The binder covered a patch made mostly of loops on a PH domain-containing protein from Cyanobacteriota, where hydrophobic side chains lay among lysines, an arginine and an aspartate. It was an antibody Fv, with heavy and light variable domains. All structures and binding effects described here were computed rather than measured, and may be mistaken.

Target sequence: MVFKVTSPKFEQEFERWTDALEQAKELVPDCKGIFQEVRILEDGELVWVKDRFHRYPQFMGPGTYNRLARLFLQEDMEAEQVKQDDAS

Starting binder: VH: EVQLVQSGAEVKKPGSSVKVSCKASGGTFSDSLFSWVRQAPGQGLEWMGVISPALGITNYAQKFQGRVTITADESTSTAYMELSSLRSEDTAVYYCARILLGKDFRTYWGQGTLVTVSS VL: NFMLTQPHSVSESPGKTVTISCTRSSGSIDDLYVQWYQQRPGSAPTTVIYEDDKRPSGVPDRFSGSIDSSSNSASLTISGLKTEDEADYYCQSYDGSTRYIVFGGGTKLTVL

Predicted complex (target, then binder):
Amino acid sequence: MVFKVTSPKFEQEFERWTDALEQAKELVPDCKGIFQEVRILEDGELVWVKDRFHRYPQFMGPGTYNRLARLFLQEDMEAEQVKQDDAS
Amino acid sequence: EVQLVQSGAEVKKPGSSVKVSCKASGGTFSDSLFSWVRQAPGQGLEWMGVISPALGITNYAQKFQGRVTITADESTSTAYMELSSLRSEDTAVYYCARILLGKDFRTYWGQGTLVTVSS
Amino acid sequence: NFMLTQPHSVSESPGKTVTISCTRSSGSIDDLYVQWYQQRPGSAPTTVIYEDDKRPSGVPDRFSGSIDSSSNSASLTISGLKTEDEADYYCQSYDGSTRYIVFGGGTKLTVL
């Protein structure tokens, strides 16, 4: 599987969904033009779209829903890591 | 090179409709937004609405909701604005503006179309 | 929606520098790109600044754009004023949540 992340000023392919999603989320704040957005294509098919202002992605395929659920768990794990680092 | 050429001036009677065209050249048509802006004599720029041809989405200023229709035809690289129920207050120069969505988020302007609504 | 407020008019002598302000009434000026348009009498607008501070090819480098987050405003600065700079100037930005395009009221620049 090939995940292609595109934005107005960026285009790169990734082998892993989680790497593609991480890159895509970092690009969203830079979409400062109206209707500008970040897209992820899975083997040429659009599976994820996000602009800077909507709370959730504007387009998701069935596989994207499952990946978003895994990302939610990943965010919980990262939040626990930050709490542990602060306590030490 | 991006260019926008609008249809010619029109004289209309109150209550009728006008449809202004905006032919785009240069770049990829669907990588742009097309916005319509009017300017009454001696007045500032007034936004009317925008279309994203790629998404098939339109958005209109509240003032024109119900009277304006903005469309795009990718096969002819032409955007259209139709304003219905014309009044004398609609006398203005109507501009199309092409907003590039790529790495240079830039606006190009058409030459303007004078629409005169005789009272 | 928010408003973009510009001074109604400004004037300055040839060779001097003028700054035209554009203040956003609510939300942050940093949210979306600001554009500046020049409109000479009887002509269509042309873009002199896009993406806050970028100049199109062919626009003299004496035109510059800037953003001031503390005053929630954008500015167009024209140095080395020439009589040909006498025009109306409009700032423009966007309301991202409603996808509205918002224009300032315009500023008439007179070069004395």

Binder residues carry H: or L: for the heavy or light chain, and target residues have no prefix. Numbering runs sequentially along each chain and follows no antibody scheme. Each step was compared with the baseline, the best design up to that point.

Step 1 tried L:L32F in CDR-L1, where the leucine lay against K32, G33 and F53. The bottom line was essentially unchanged predicted binding. The phenylalanine kept only F53. L:D31 gained a salt bridge to R52, but polar links to Q36 and K32 were lost elsewhere, so the changes may have cancelled out. The baseline stayed.

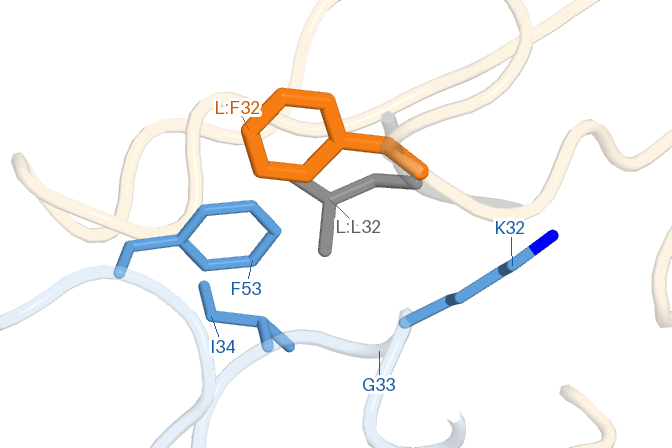
L:L32F beside K32, G33, I34 and F53, with the old side chain gray, the new one orange and target residues blue. Here and below, any dashes link polar atoms that lie close in one sampled model; the text goes by what most predictions agree on, which may be fewer bonds.

Step 2 combined H:L33I + H:S52Y + L:Y33Q. Both original heavy residues touched F35, while the tyrosine rested on K32 and G33 and shared a backbone hydrogen bond with K32. Due to these mutations, the modelled interaction was undermined, and they were dropped. The F35 contacts and backbone bond survived, but glutamine missed G33, and polar links to Q36 and K32 disappeared elsewhere. No single mutation could be blamed.

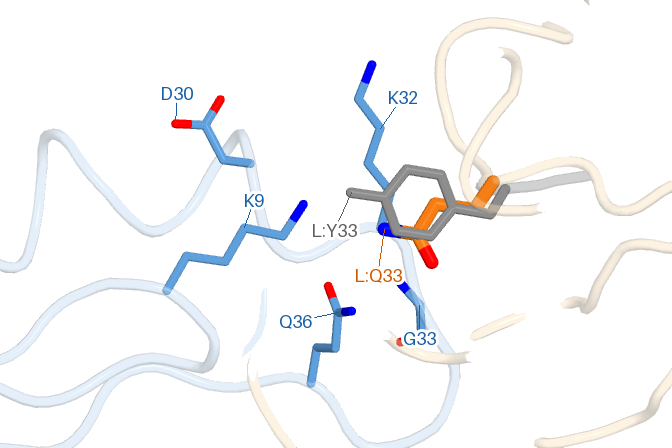
L:Y33Q with K9, D30, K32, G33 and Q36.

Step 3 made L:D31T, replacing an aspartate whose backbone hydrogen-bonded to R52. For this binder, the mutation was predicted to hinder binding, and it was discarded. The variant could not be placed reliably, leaving its contacts unknown. Losing a negative charge near the arginine was one possible cause.

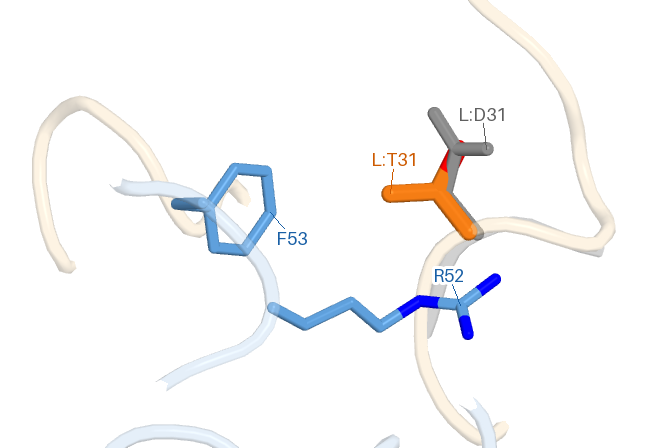
L:D31T with R52 and F53.

Step 4 introduced H:L101Y in CDR-H3, where leucine touched F35 and bonded to Q36 through its backbone. With the mutation present, the binder's grip was expected to stay about the same, so the baseline stood. Tyrosine hydrogen-bonded to the I34 backbone and leaned on Q36, but the loss of leucine's interactions and of the salt bridge between L:D52 and K32 probably offset this.

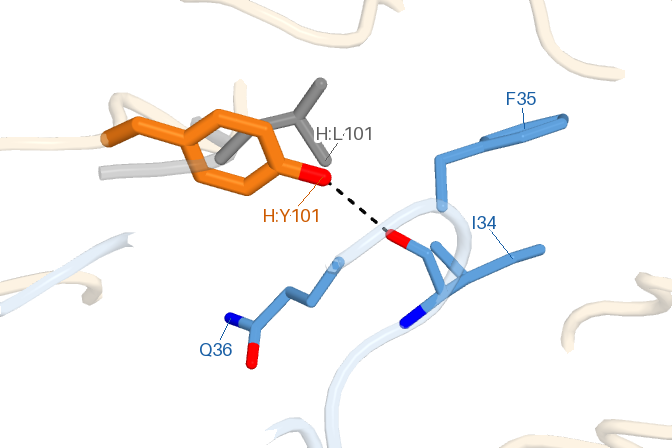
H:L101Y with I34, F35 and Q36.

Step 5, H:L33G, removed a CDR-H1 side chain that rested against F35. The mutant was classed as affinity-enhancing in the prediction and became the baseline. Glycine hardly reached F35, but the binder shifted, bringing H:V50 against F35 and H:I99 against I34 and F35, while H:F105 left G33 and I34. Removing bulk probably let the two hydrophobic target residues settle against other heavy-chain side chains.

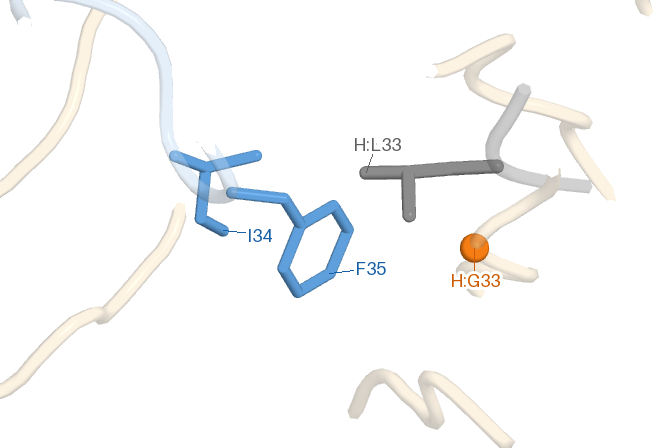
H:L33G with I34 and F35.

Step 6 tried H:G33L + H:T58I + L:R99K. The glycine only grazed F35, and the threonine had no lasting contact. The arginine touched I34 and F53, hydrogen-bonded to the I34 backbone and formed a salt bridge with D51. The net result was poorer predicted binding, and the baseline stayed. Lysine touched I34 and F35 but made neither polar link. Leucine regained F35 as H:V50 and H:S52 lost it. Either change could have contributed.

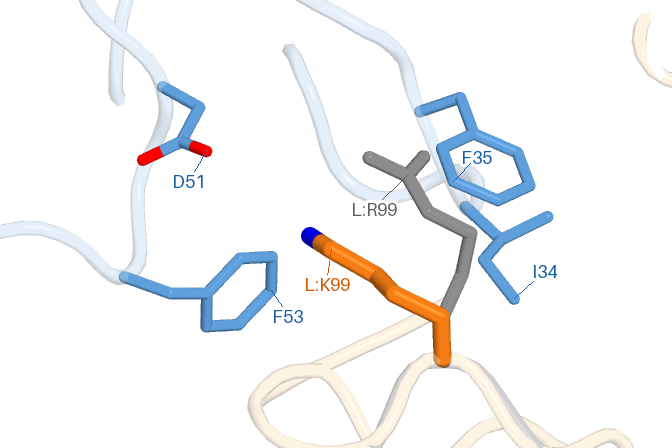
L:R99K with I34, F35, D51 and F53, the old binder laid onto the new pose.

Step 7 made H:I51M in CDR-H2, at a residue that merely brushed F35. The mutation left the computed interaction undisturbed and was not kept. Methionine was equally marginal, suggesting that this position contributed little directly.

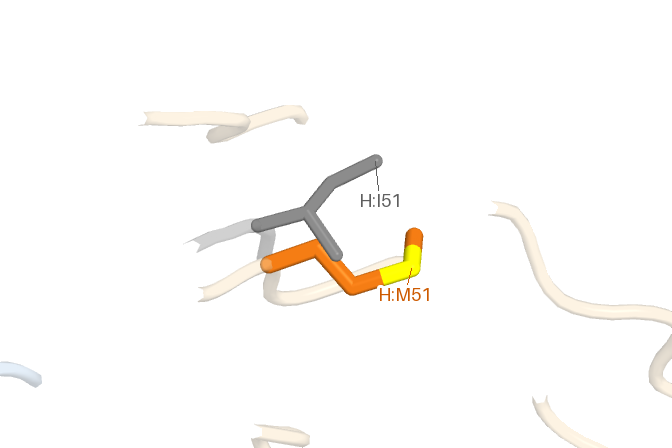
H:I51M, with no target residue near enough to draw.

Step 8 combined H:G33W + L:L32W + L:R99I. The glycine sat at the edge of F35, the leucine touched K32 and F53, and the arginine engaged I34, D51 and F53. For this binder, the set was predicted to hinder binding severely, and it was rejected. No dependable placement emerged. Crowding by the tryptophans and loss of the charge facing D51 were plausible causes that could not be separated.

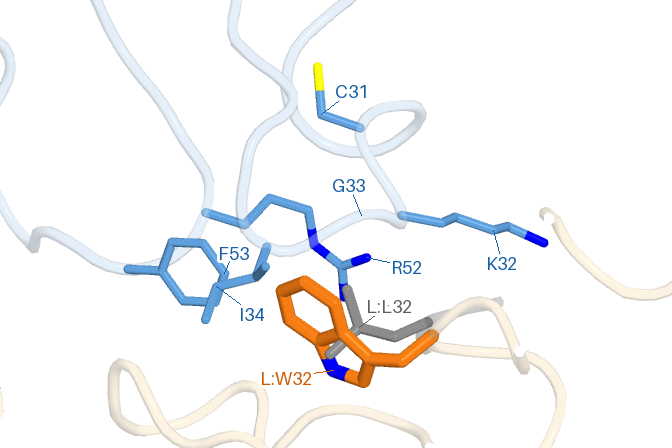
L:L32W with C31, K32, G33, I34, R52 and F53.

Step 9 tested L:Y33R. In this baseline, the tyrosine hydrogen-bonded to K9, besides contacting K32 and G33 and pairing backbones with K32. With arginine present, the binder's hold was expected to loosen greatly, so tyrosine stayed. The modelled complex was too uncertain to read, though a positive charge near K9 and K32 may have been unwelcome.

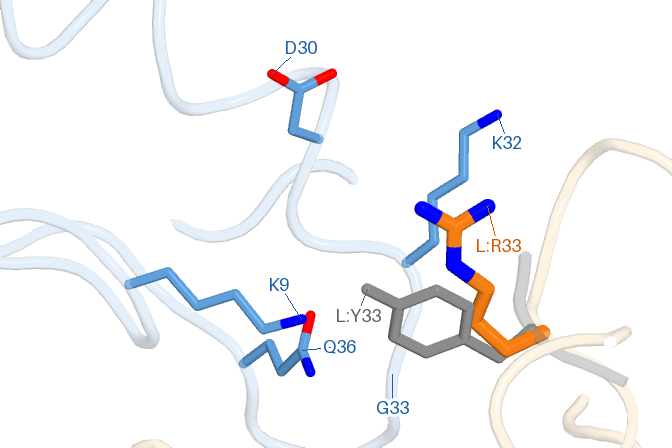
L:Y33R with K9, D30, K32, G33 and Q36.

Step 10, L:Y33S, gave that same neighbor of K9, K32 and G33 a small hydroxyl side chain. The prediction classed the mutant as strongly affinity-reducing, and it was set aside. Serine kept the K32 contacts and added a hydrogen bond to that residue's backbone, but lost K9 and G33. A hydroxyl without the ring's reach was apparently insufficient.

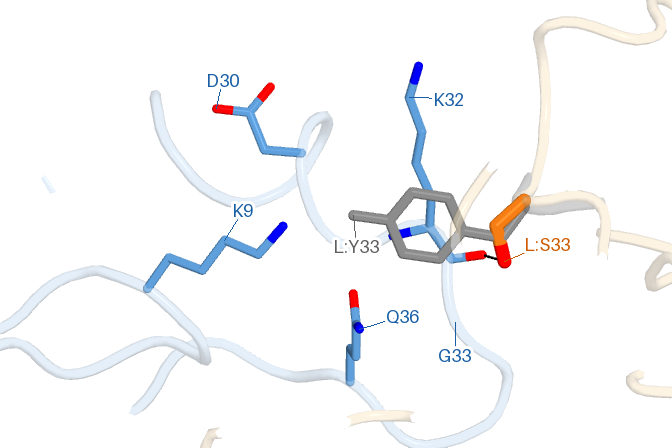
L:Y33S with K9, D30, K32, G33 and Q36.

Step 11, L:Y33E, placed a negative charge where the tyrosine met the two lysines. The bottom line was much poorer predicted binding, and the baseline held. Glutamate preserved the K32 and G33 contacts but not the bond to K9. Since positive, neutral and negative replacements all fared badly, tyrosine's aromatic shape probably mattered more than charge.

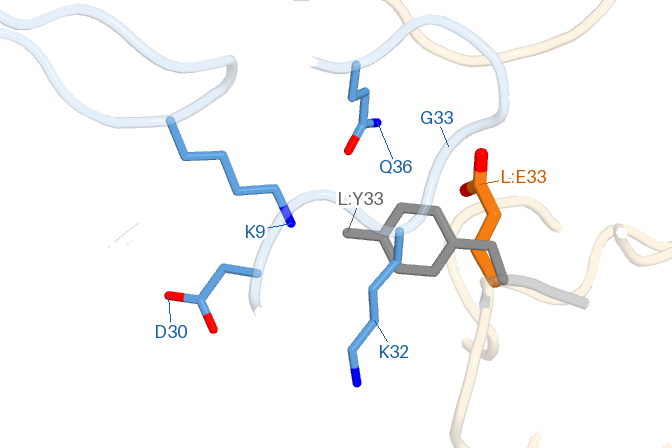
L:Y33E with K9, D30, K32, G33 and Q36.

Step 12 tried H:G33I + H:A54S + L:R99K, changing the glycine near F35, an alanine without stable contact, and the arginine paired with D51. Due to this set, the modelled interaction was badly undermined, and none of it was kept. Lysine again lacked the salt bridge, and isoleucine met F35 while H:I99 and H:L101 lost it. This fitted a need for room at H:33 or arginine at L:99, without isolating either.

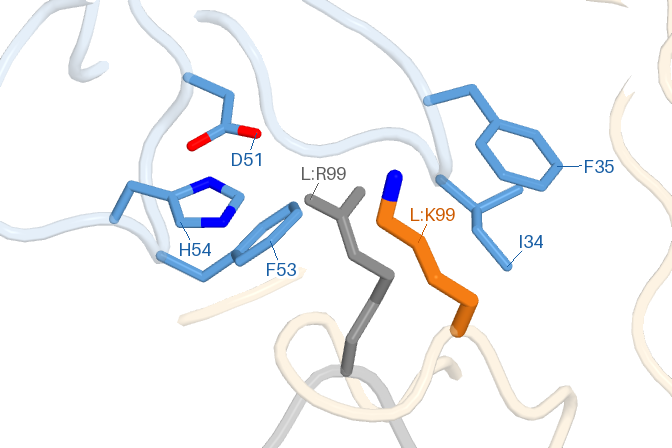
L:R99K with I34, F35, D51, F53 and H54.

Step 13, L:E51R, reversed the charge of a CDR-L2 residue in faint contact with K9 and Q36. For this binder, the reversal was predicted to hinder binding greatly, and glutamate was retained. There was no trustworthy structure to inspect, but repulsion from K9, the glutamate's salt-bridge partner in the starting design, seemed likely.

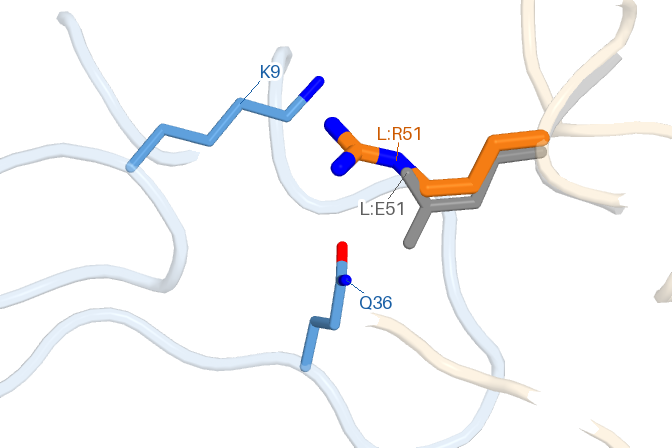
L:E51R with K9 and Q36, the variant laid onto the earlier design's pose.

Step 14, L:K54D, reversed a positive charge that sat close to K9. With aspartate present, the binder's hold was expected to remain much as before, so the baseline stayed. The like-charge pairing vanished and L:E51 gained a hydrogen bond to Q36, but aspartate found no steady partner. The position was perhaps too peripheral to matter.

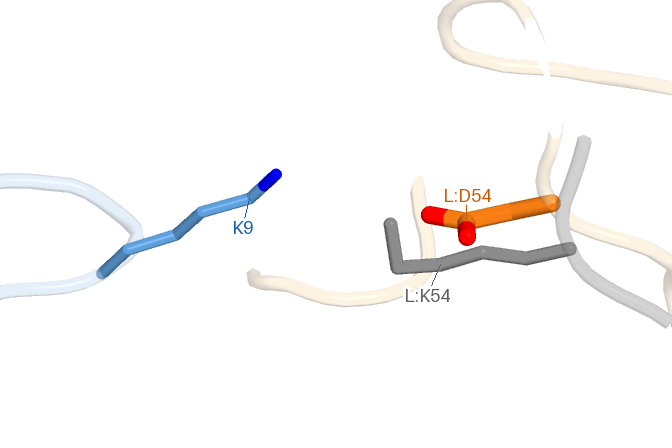
L:K54D with K9.

Step 15 returned to L:L32F, with the leucine now touching K32 and F53. The mutant was classed as affinity-enhancing in the prediction and became the baseline. Phenylalanine kept both contacts and added R52. CDR-H3 regained contacts with Q36, K9 and G33, although H:I99 left F35 and L:R99 lost its hydrogen bond to I34. The same mutation had been neutral in step 1, so the shift accompanying H:L33G probably gave the ring a better seat.

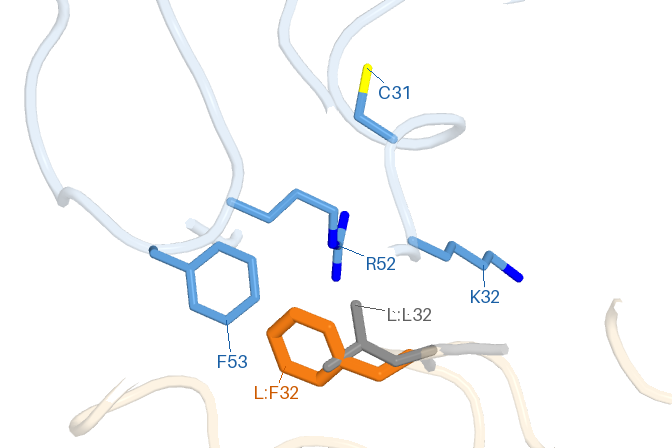
L:L32F with C31, K32, R52 and F53.

Step 16 combined H:L101I + L:D31E + L:Y94V. The leucine touched F35 and bonded to Q36, the aspartate held R52 by a backbone hydrogen bond and a salt bridge, and the tyrosine touched I34. The net result was improved predicted binding, and all three were carried forward. Isoleucine added packing against Q36, and valine reached F53 as well as I34. Glutamate kept only the backbone bond, while L:D52 formed a salt bridge with K32. The branched side chains may have fitted more snugly, but none of the three was tested alone.

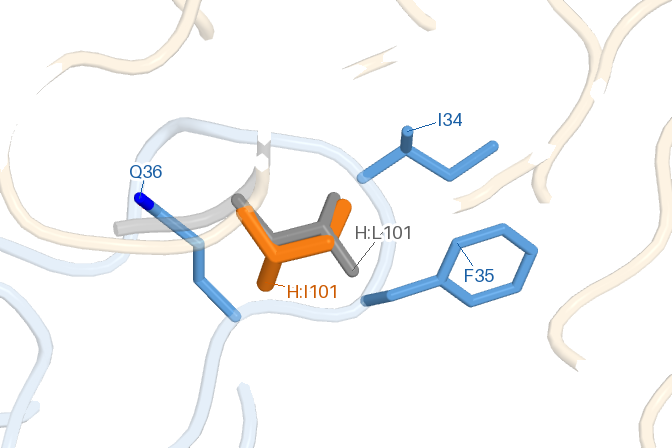
H:L101I with I34, F35 and Q36.

The best design overall carried H:L33G + H:L101I + L:D31E + L:L32F + L:Y94V. It was predicted to bind far better than the start, with a confidently modelled interface.

Final binder: VH: EVQLVQSGAEVKKPGSSVKVSCKASGGTFSDSGFSWVRQAPGQGLEWMGVISPALGITNYAQKFQGRVTITADESTSTAYMELSSLRSEDTAVYYCARILIGKDFRTYWGQGTLVTVSS VL: NFMLTQPHSVSESPGKTVTISCTRSSGSIDEFYVQWYQQRPGSAPTTVIYEDDKRPSGVPDRFSGSIDSSSNSASLTISGLKTEDEADYYCQSVDGSTRYIVFGGGTKLTVL

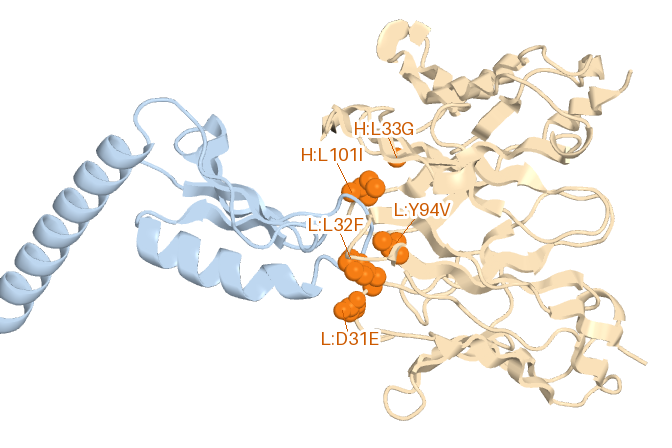
The whole final complex, with the target pale blue, the binder pale orange and side chains that differ from the start as orange spheres.

Taken together, the predictions favored a hydrophobic cradle for I34 and F35. H:V50, H:L55, H:I57 and H:I101 surrounded F35, with glycine at H:33 apparently leaving room, while H:I99, H:F105, L:V94 and L:I101 met I34. They also favored tyrosine at L:33 against K32 and, once H:G33 was present, phenylalanine at L:32 against K32, R52 and F53. Backbone hydrogen bonds from CDR-H3 and CDR-L1 bordered this core, as did complementary charges: L:E51 with K9, L:D52 with K32 and L:R99 with D51. The predictions argued against replacing L:Y33, a positive charge at L:51, and threonine in place of an acidic residue at L:31. They also disfavored bulk at H:33 and, on evidence from combined mutations only, giving up L:R99.